# Refining a minibinder against a DUF995 domain-containing protein

The target is a DUF995 domain-containing protein from unclassified Alphaproteobacteria.

Target sequence: MQTKKQMTVAMIAMLGVIALDSNVAAQQKFQKLSGAQIQARFPGMELTDEAHWGEVLERNGTLTITSMGHKSVGKWRIQKNQLCLETGGEPGGGCYEVWLSGRNVELRSQASTTPMEAVLQKPALGR

Starting binder: NSKLNDIQYEMRLIMNSMKKIDEQIEKKPSKEKLKALYKLFEKAAEEFKEFAKENSEDSDREIVEQNYKYIDEYLEKLKKAIENA

Predicted starting complex, target first:
Amino acid sequence: MQTKKQMTVAMIAMLGVIALDSNVAAQQKFQKLSGAQIQARFPGMELTDEAHWGEVLERNGTLTITSMGHKSVGKWRIQKNQLCLETGGEPGGGCYEVWLSGRNVELRSQASTTPMEAVLQKPALGR
Amino acid sequence: NSKLNDIQYEMRLIMNSMKKIDEQIEKKPSKEKLKALYKLFEKAAEEFKEFAKENSEDSDREIVEQNYKYIDEYLEKLKKAIENA
């Protein structure tokens, strides 16, 4: 059971959101994507936090990863209406429901109460 | 191995916290606010390291140590932000 430790990490994330909540209200209506909608919207695009990590979903199924300046390659696929990321040891590997509001993405796992937050955008050049 | 995915998911949540702190740094907070953010992040990082130690296997060592490197690099960024505030 890891509830105590997950609550501590989630508490830090929640406190950060509370401290920054003045801008949260504008983009809160998230809609769950089907596998077909993920296939239409995600190939060729980048998932990123715009600061520390970025993952490009190449159309051939390759995942091009940058994490804190470290570059690596993984794979991605769509399975059972979920986005599955094989990161080869980098953070964020797993299969997720994709929830979208504008360009704001939440990757939701049934095993966790806190979603992974990201932005969907065109890949950055010149990495 | 099934616990490795949990570790890596929690590490991504740590990285999401780094982004939230970066947004606060852009607002040019006081040195006292930066020190408070440092202490909160350091505590979360310590809890993550304990969680990762309890749930990793010897074969996971390189992956888990890379997570620690990412955390330590961000802690150093925060120290520099405090010094420059």

Every structure described here is computed, and every gain, loss or tie in binding is an estimate rather than a measurement.

## The first helix and the target's W53

True or false: Y9T and R12L together weaken the starting binder? True, by a large margin in the prediction. On the binder's first helix, Y9 lies against the target's Y96, S112 and M116 and hydrogen-bonds to its backbone, while the small threonine reaches only M116. Leucine at 12 keeps arginine's nonpolar contacts but cannot form its salt bridge with the target's E55. The pose shifts, and either replacement could be responsible. Both are dropped.

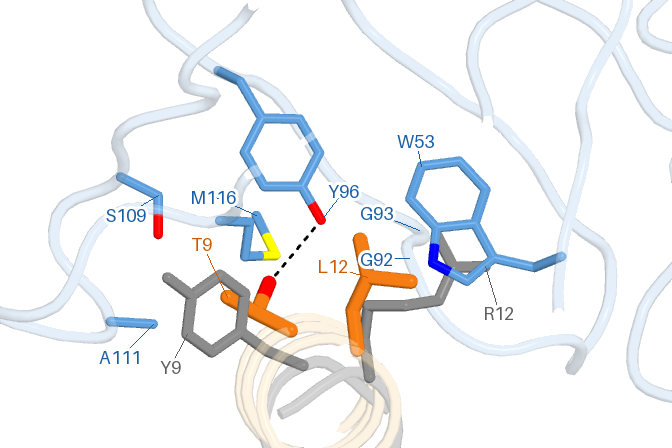
R12L and Y9T, with old side chains in gray, new ones in orange and target residues, including W53, Y96 and M116, in blue. The close-ups each come from a single predicted structure, whose polar contacts are dashed; a bond that most other predictions lack is treated as absent in the text.

What happens when the binder carries R12G alone? Predicted binding stays about level. Arginine rests on the target's W53, P91, G92 and M116, pairs with E55 and hydrogen-bonds to the P91 backbone, whereas glycine only grazes P91 and M116. New contacts from the binder's L13, N16 and K19 may compensate, but the tie is hard to explain. The starting binder remains the best design so far.

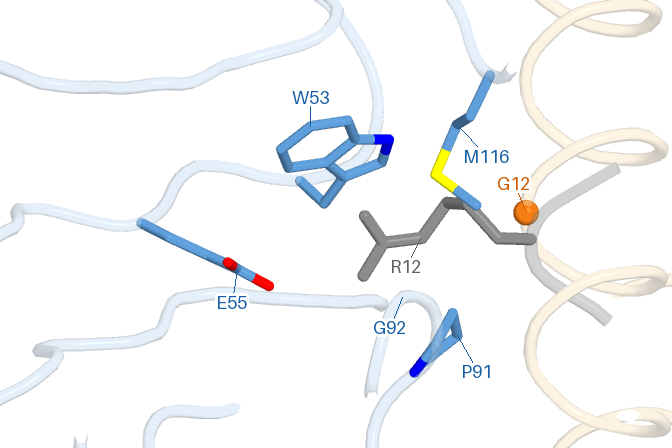
R12G beside the target's W53, E55, P91, G92 and M116.

## Around the target's H52, E117 and helices

Does pairing L40V with Y74Q tend to improve binding or spoil it? In the model, it spoils it. L40, on the binder's second helix, only brushes the target's L15, so valine has little to lose. On the third helix, Y74 leans on the target's H52, while glutamine finds no lasting partner. Losing that ring is the likelier cause, though this step cannot separate the two. Neither is kept.

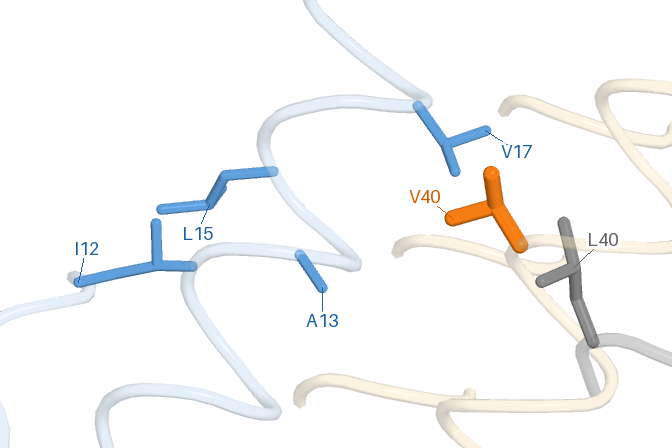
L40V near the target's I12, A13, L15 and V17.

What does M15Y do to affinity? It lowers the predicted affinity. The binder's M15 nestles among the target's H52, W53, M68 and P91. Tyrosine touches the same residues and adds a hydrogen bond to S67, but the binder's N16, M18 and Y70 each lose a contact. A rigid ring may fit this spot less comfortably than flexible methionine, which stays.

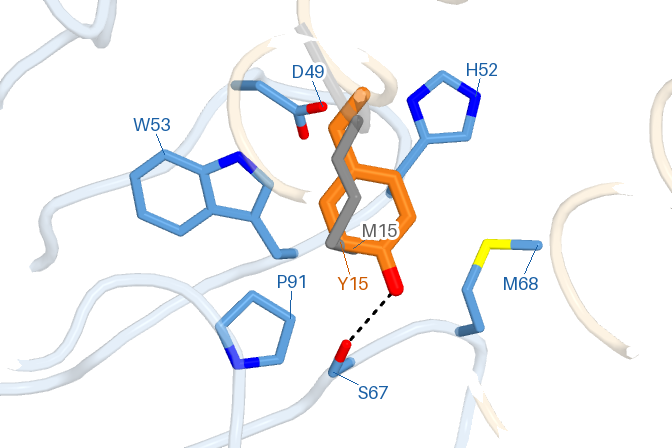
M15Y among the target's H52, W53, S67, M68 and P91.

Do N16Q and F51W weaken binding? No, they are predicted to strengthen it. The binder's N16 hydrogen-bonds to the backbone of the target's E117. Glutamine, one carbon longer, keeps that bond, reaches the P115 backbone too and settles against E117. On the second helix, tryptophan at 51 touches the target's K5 just as phenylalanine does. Glutamine's reach is the more plausible explanation, and both replacements enter the best design so far.

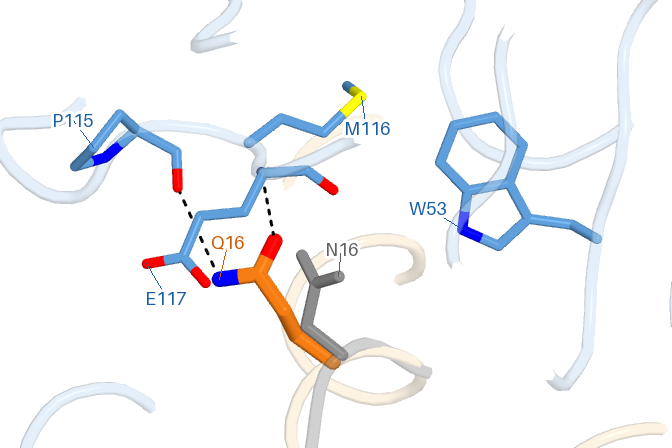
N16Q beside the target's P115, M116 and E117.

If you tried L40Q with I63V, what would you anticipate? The prediction is essentially no change. The binder's L40 has no stable partner here, and glutamine only skims the target's M14, V17 and I18. On the third helix, valine at 63 touches the target's G89 as isoleucine does, so the missing carbon seems dispensable. The pair is not carried forward.

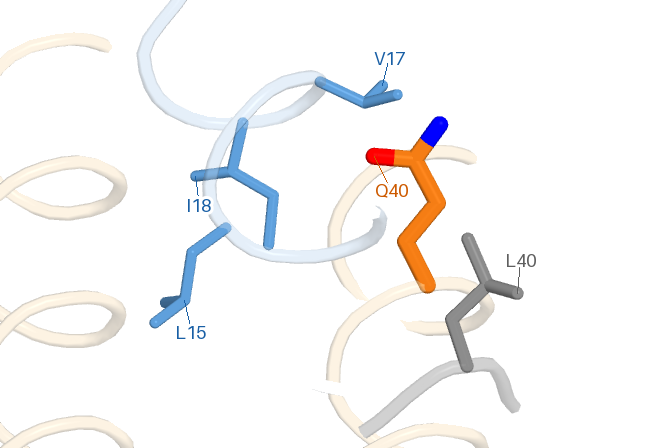
L40Q near the target's L15, V17 and I18.

True or false: L13H with K20D makes a weaker binder? True, according to the computation. Histidine at 13 keeps leucine's contact with the target's T114 and adds hydrogen bonds to the T114 and P115 backbone, but the binder's Q16 loses its own bond to P115. Aspartate at 20 puts a negative charge where lysine lies loosely beside the target's acidic E117. Competition for the backbone or the reversed charge could explain the decline, and both replacements are discarded.

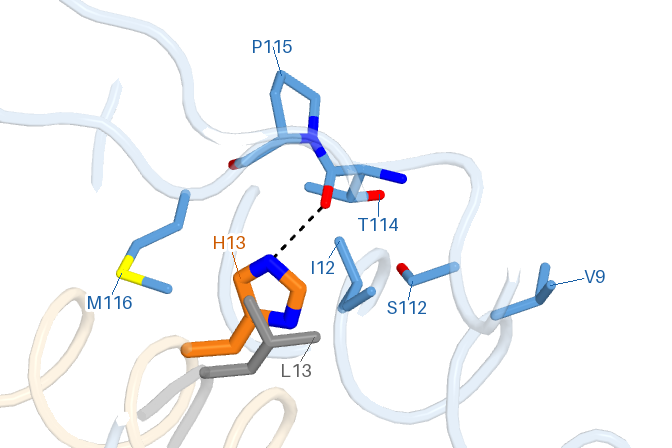
L13H beside the target's S112, T114, P115 and M116.

## Toward the ends of the first helix

What happens to binding with K19E? It is predicted to improve. The binder's K19 hydrogen-bonds to the backbone of the target's D49 and touches A51, while glutamate simply rests against D49. Placing one acid beside another is hardly an obvious gain, and the local contacts do not explain it. The benefit may be indirect, since the binder's Y70 now lies against the target's H52 and hydrogen-bonds to it. E19 joins the best design so far.

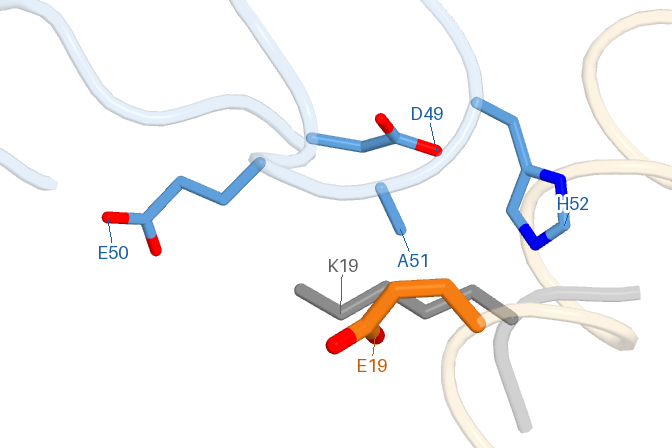
K19E beside the target's D49, E50, A51 and H52.

Do N5L and W51F tend to improve binding or spoil it? The model says they improve it. The binder's N5 has no steady partner, whereas leucine covers the target's G93. Glycine leaves its backbone exposed, offering a surface on which a nonpolar side chain can lie. Phenylalanine returns to position 51 and meets the target's M7, where tryptophan meets K5. Either change could help, and both are carried forward.

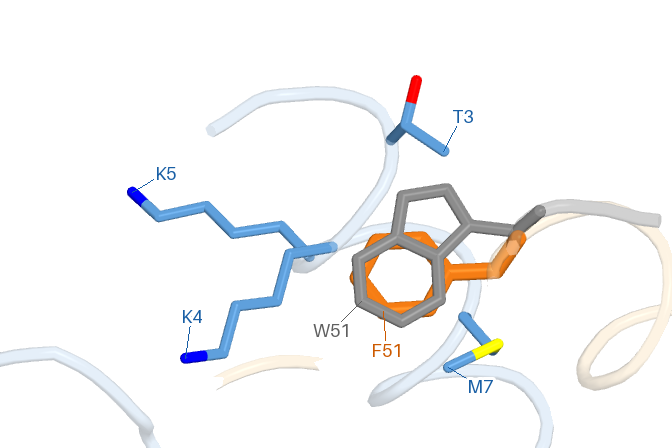
W51F near the target's T3, K4, K5 and M7.

## The third helix and the target's M68 and H70

What does N67M do to affinity? The computed affinity falls. The binder's N67 hardly reaches the target's M68, and methionine makes a full contact with it. However, the binder's D6 loses a salt bridge to the target's K4, E10 loses a hydrogen bond to T8, and Q8 switches backbone partners. The added nonpolar contact may come at the price of disturbing the first helix, so N67 stays.

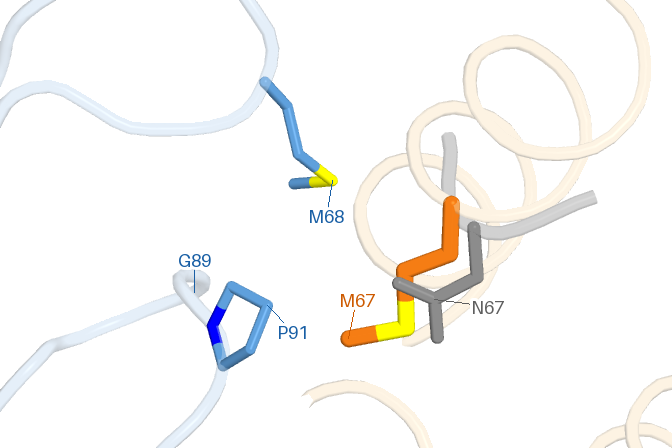
N67M beside the target's M68, G89 and P91.

Do K20I and Q66M weaken binding? Yes, in the prediction they do. In the best design so far, K20 lays its carbon chain against the target's L15 and I18 and forms a salt bridge with E117. Isoleucine has neither the reach nor the charge, and only brushes L15 and A19. Methionine at 66 firms up glutamine's faint contact with the target's H70. As with K20D, removing lysine is a suspect but is not tested alone. Neither replacement is kept.

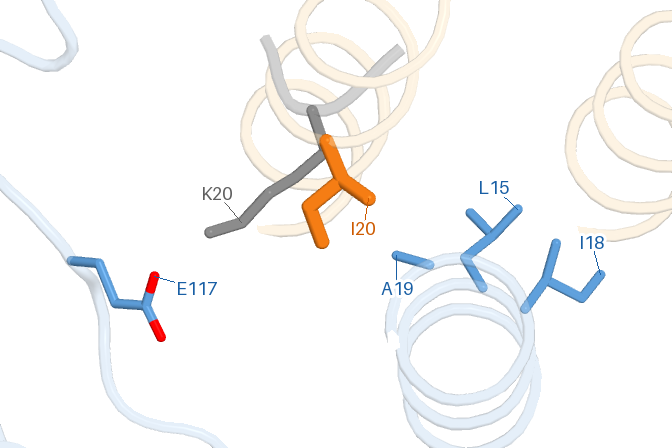
K20I near the target's L15, I18, A19 and E117.

If you tried E19K with Y70D, what would you expect? The model shows essentially no change. Lysine at 19 only skirts the target's D49 to H52, giving up glutamate's closer contact with D49. Aspartate at 70 loses tyrosine's hold on the target's H52, but still touches M68 and hydrogen-bonds to H70. Since K19E alone is predicted to help, this exchange of histidine partners may offset its reversal. E19 and Y70 remain.

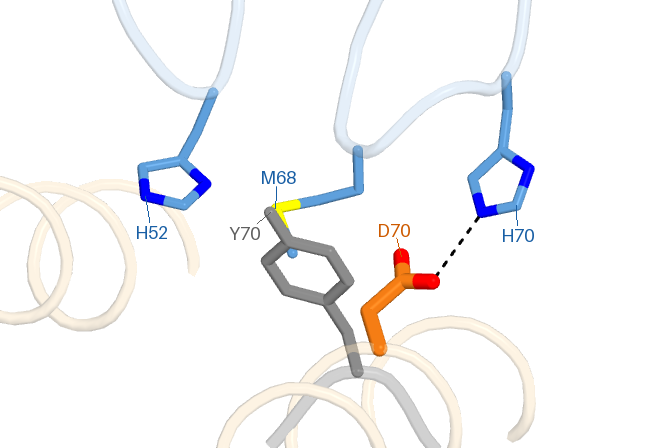
Y70D beside the target's H52, M68 and H70.

## The middle of the first helix

True or false: D6Y with R12M weakens the binder? True, predicted binding declines. Tyrosine at 6 trades aspartate's salt bridge with the target's K4 for a contact with A111. Methionine at 12 still lies against the target's W53, P91 and M116, but loses the pairing with E55 and the hydrogen bond to P91. Both replacements remove a charge pair, so the blame cannot be assigned, and both are dropped.

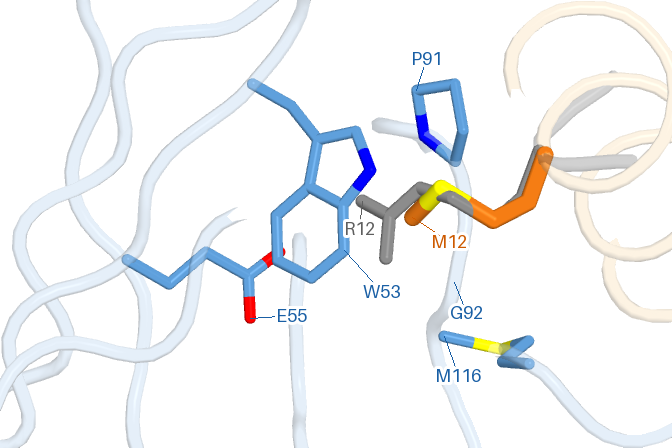
R12M among the target's W53, E55, P91, G92 and M116.

What happens when the binder carries R12L and L37Q? Predicted binding deteriorates sharply. The model cannot place this variant with confidence, so there are no new contacts to read. Leucine at 12 cannot supply arginine's polar bonds, and glutamine replaces a second-helix leucine that rests on the target's nonpolar I18. R12L now features in two large declines, though never alone. The pair is set aside.

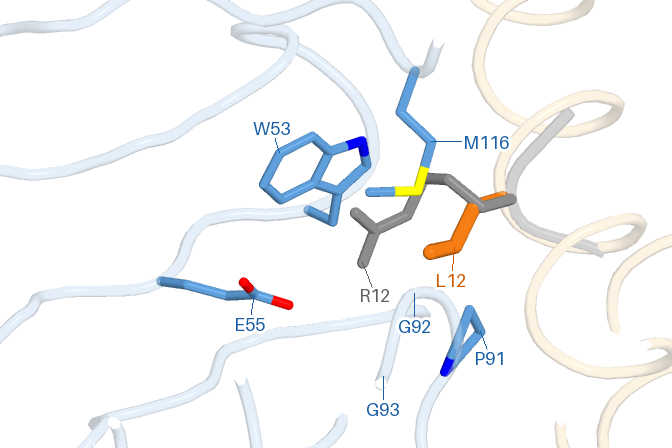
R12L, with the variant laid onto the earlier design's pose, near the target's W53, E55, P91 and M116.

Do I14V and I63Q tend to improve binding or spoil it? They seem to do neither in the model. Valine at 14 loses isoleucine's contact with the target's M11, apparently at little cost. Glutamine at 63 touches the target's G89, as isoleucine and valine do, suggesting that this position accepts varied side chains. The best design so far is unchanged.

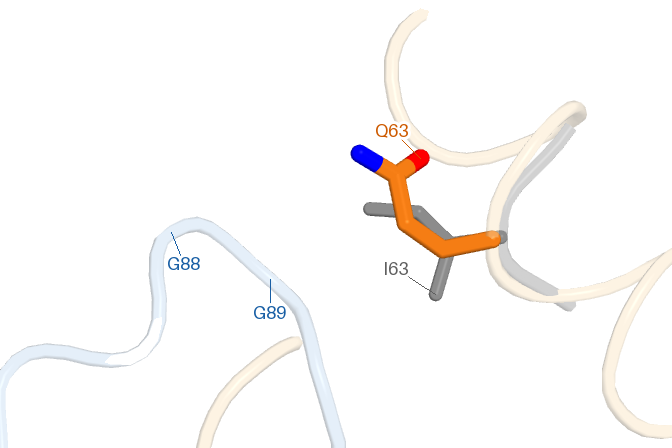
I63Q beside the target's G88 and G89.

What does M15Y do to affinity now that the binder has L5, Q16 and E19? It lowers the predicted affinity, this time greatly. Tyrosine keeps methionine's contacts with the target's H52 and M68 but loses W53 and P91. The binder's D22 also loses its hydrogen bond to H52, and its E19 sits close to the target's like-charged D49. Again the ring seems to unsettle its neighbors, and M15 stays.

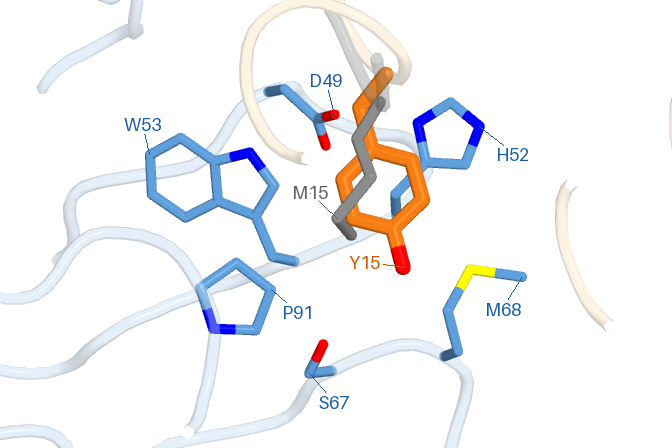
M15Y near the target's D49, H52, W53, M68 and P91.

Do R12K and N67I weaken binding? Yes, the predicted loss is large. Lysine at 12 keeps the salt bridge with the target's E55 and touches W53 and M116, but lets go of P91 and G92. Isoleucine at 67 loses even asparagine's faint contact with the target's M68, and the pose shifts. Keeping the charge does not rescue this pair, although N67I may share the blame. Neither is adopted.

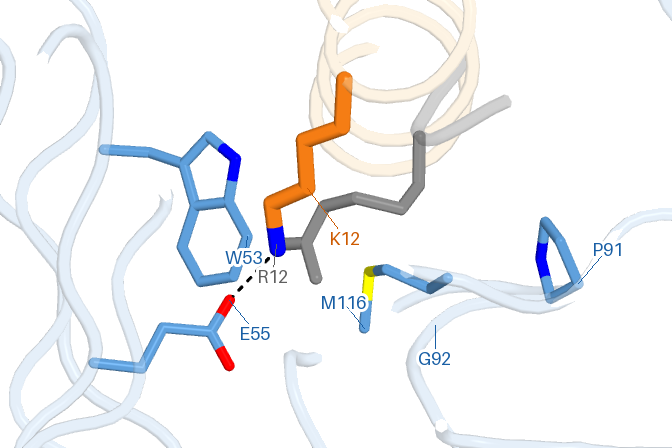
R12K among the target's W53, E55, P91, G92 and M116.

## The interface as a whole

The best design overall differs from the start by N5L, N16Q and K19E. It is predicted to bind far better, with a confidently modelled interface.

Final binder: NSKLLDIQYEMRLIMQSMEKIDEQIEKKPSKEKLKALYKLFEKAAEEFKEFAKENSEDSDREIVEQNYKYIDEYLEKLKKAIENA

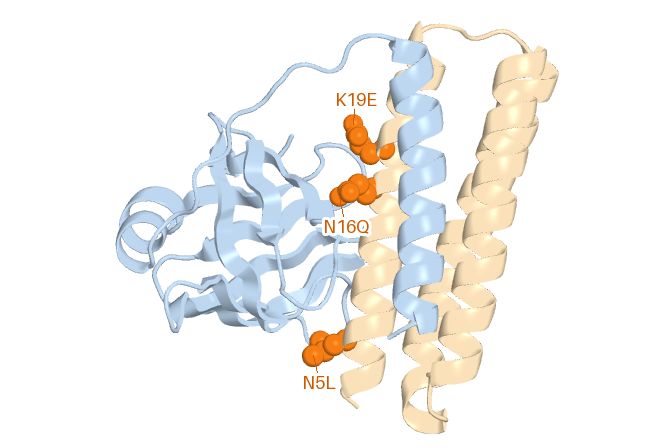
The final complex, with the target in pale blue, the binder in pale orange and side chains that differ from the start as orange spheres.

The predictions favor a first helix that carries most of the interface. The clearest preference is for flexible methionine over tyrosine at binder position 15, among the target's H52, W53, M68 and P91. Glutamate at 19 is favored over lysine, for uncertain reasons. Leucine at 5, covering the target's G93, and glutamine at 16, reaching the backbone of its P115 and E117, each arrive with a second replacement, so their individual worth is inferred.

Arginine is the safest choice at 12, where it both packs and forms polar bonds. It is not indispensable, since glycine ties with it, but every pair containing leucine, methionine or lysine there fares worse. Paired replacements also argue for keeping aromatic rings at 9 and 74, a negative charge at 6, lysine at 20 and leucine at 37. Positions 14, 63 and 70 look more forgiving.

The predictions discourage larger nonpolar side chains at 67 and, more generally, a new contact won at the expense of those the first helix already makes.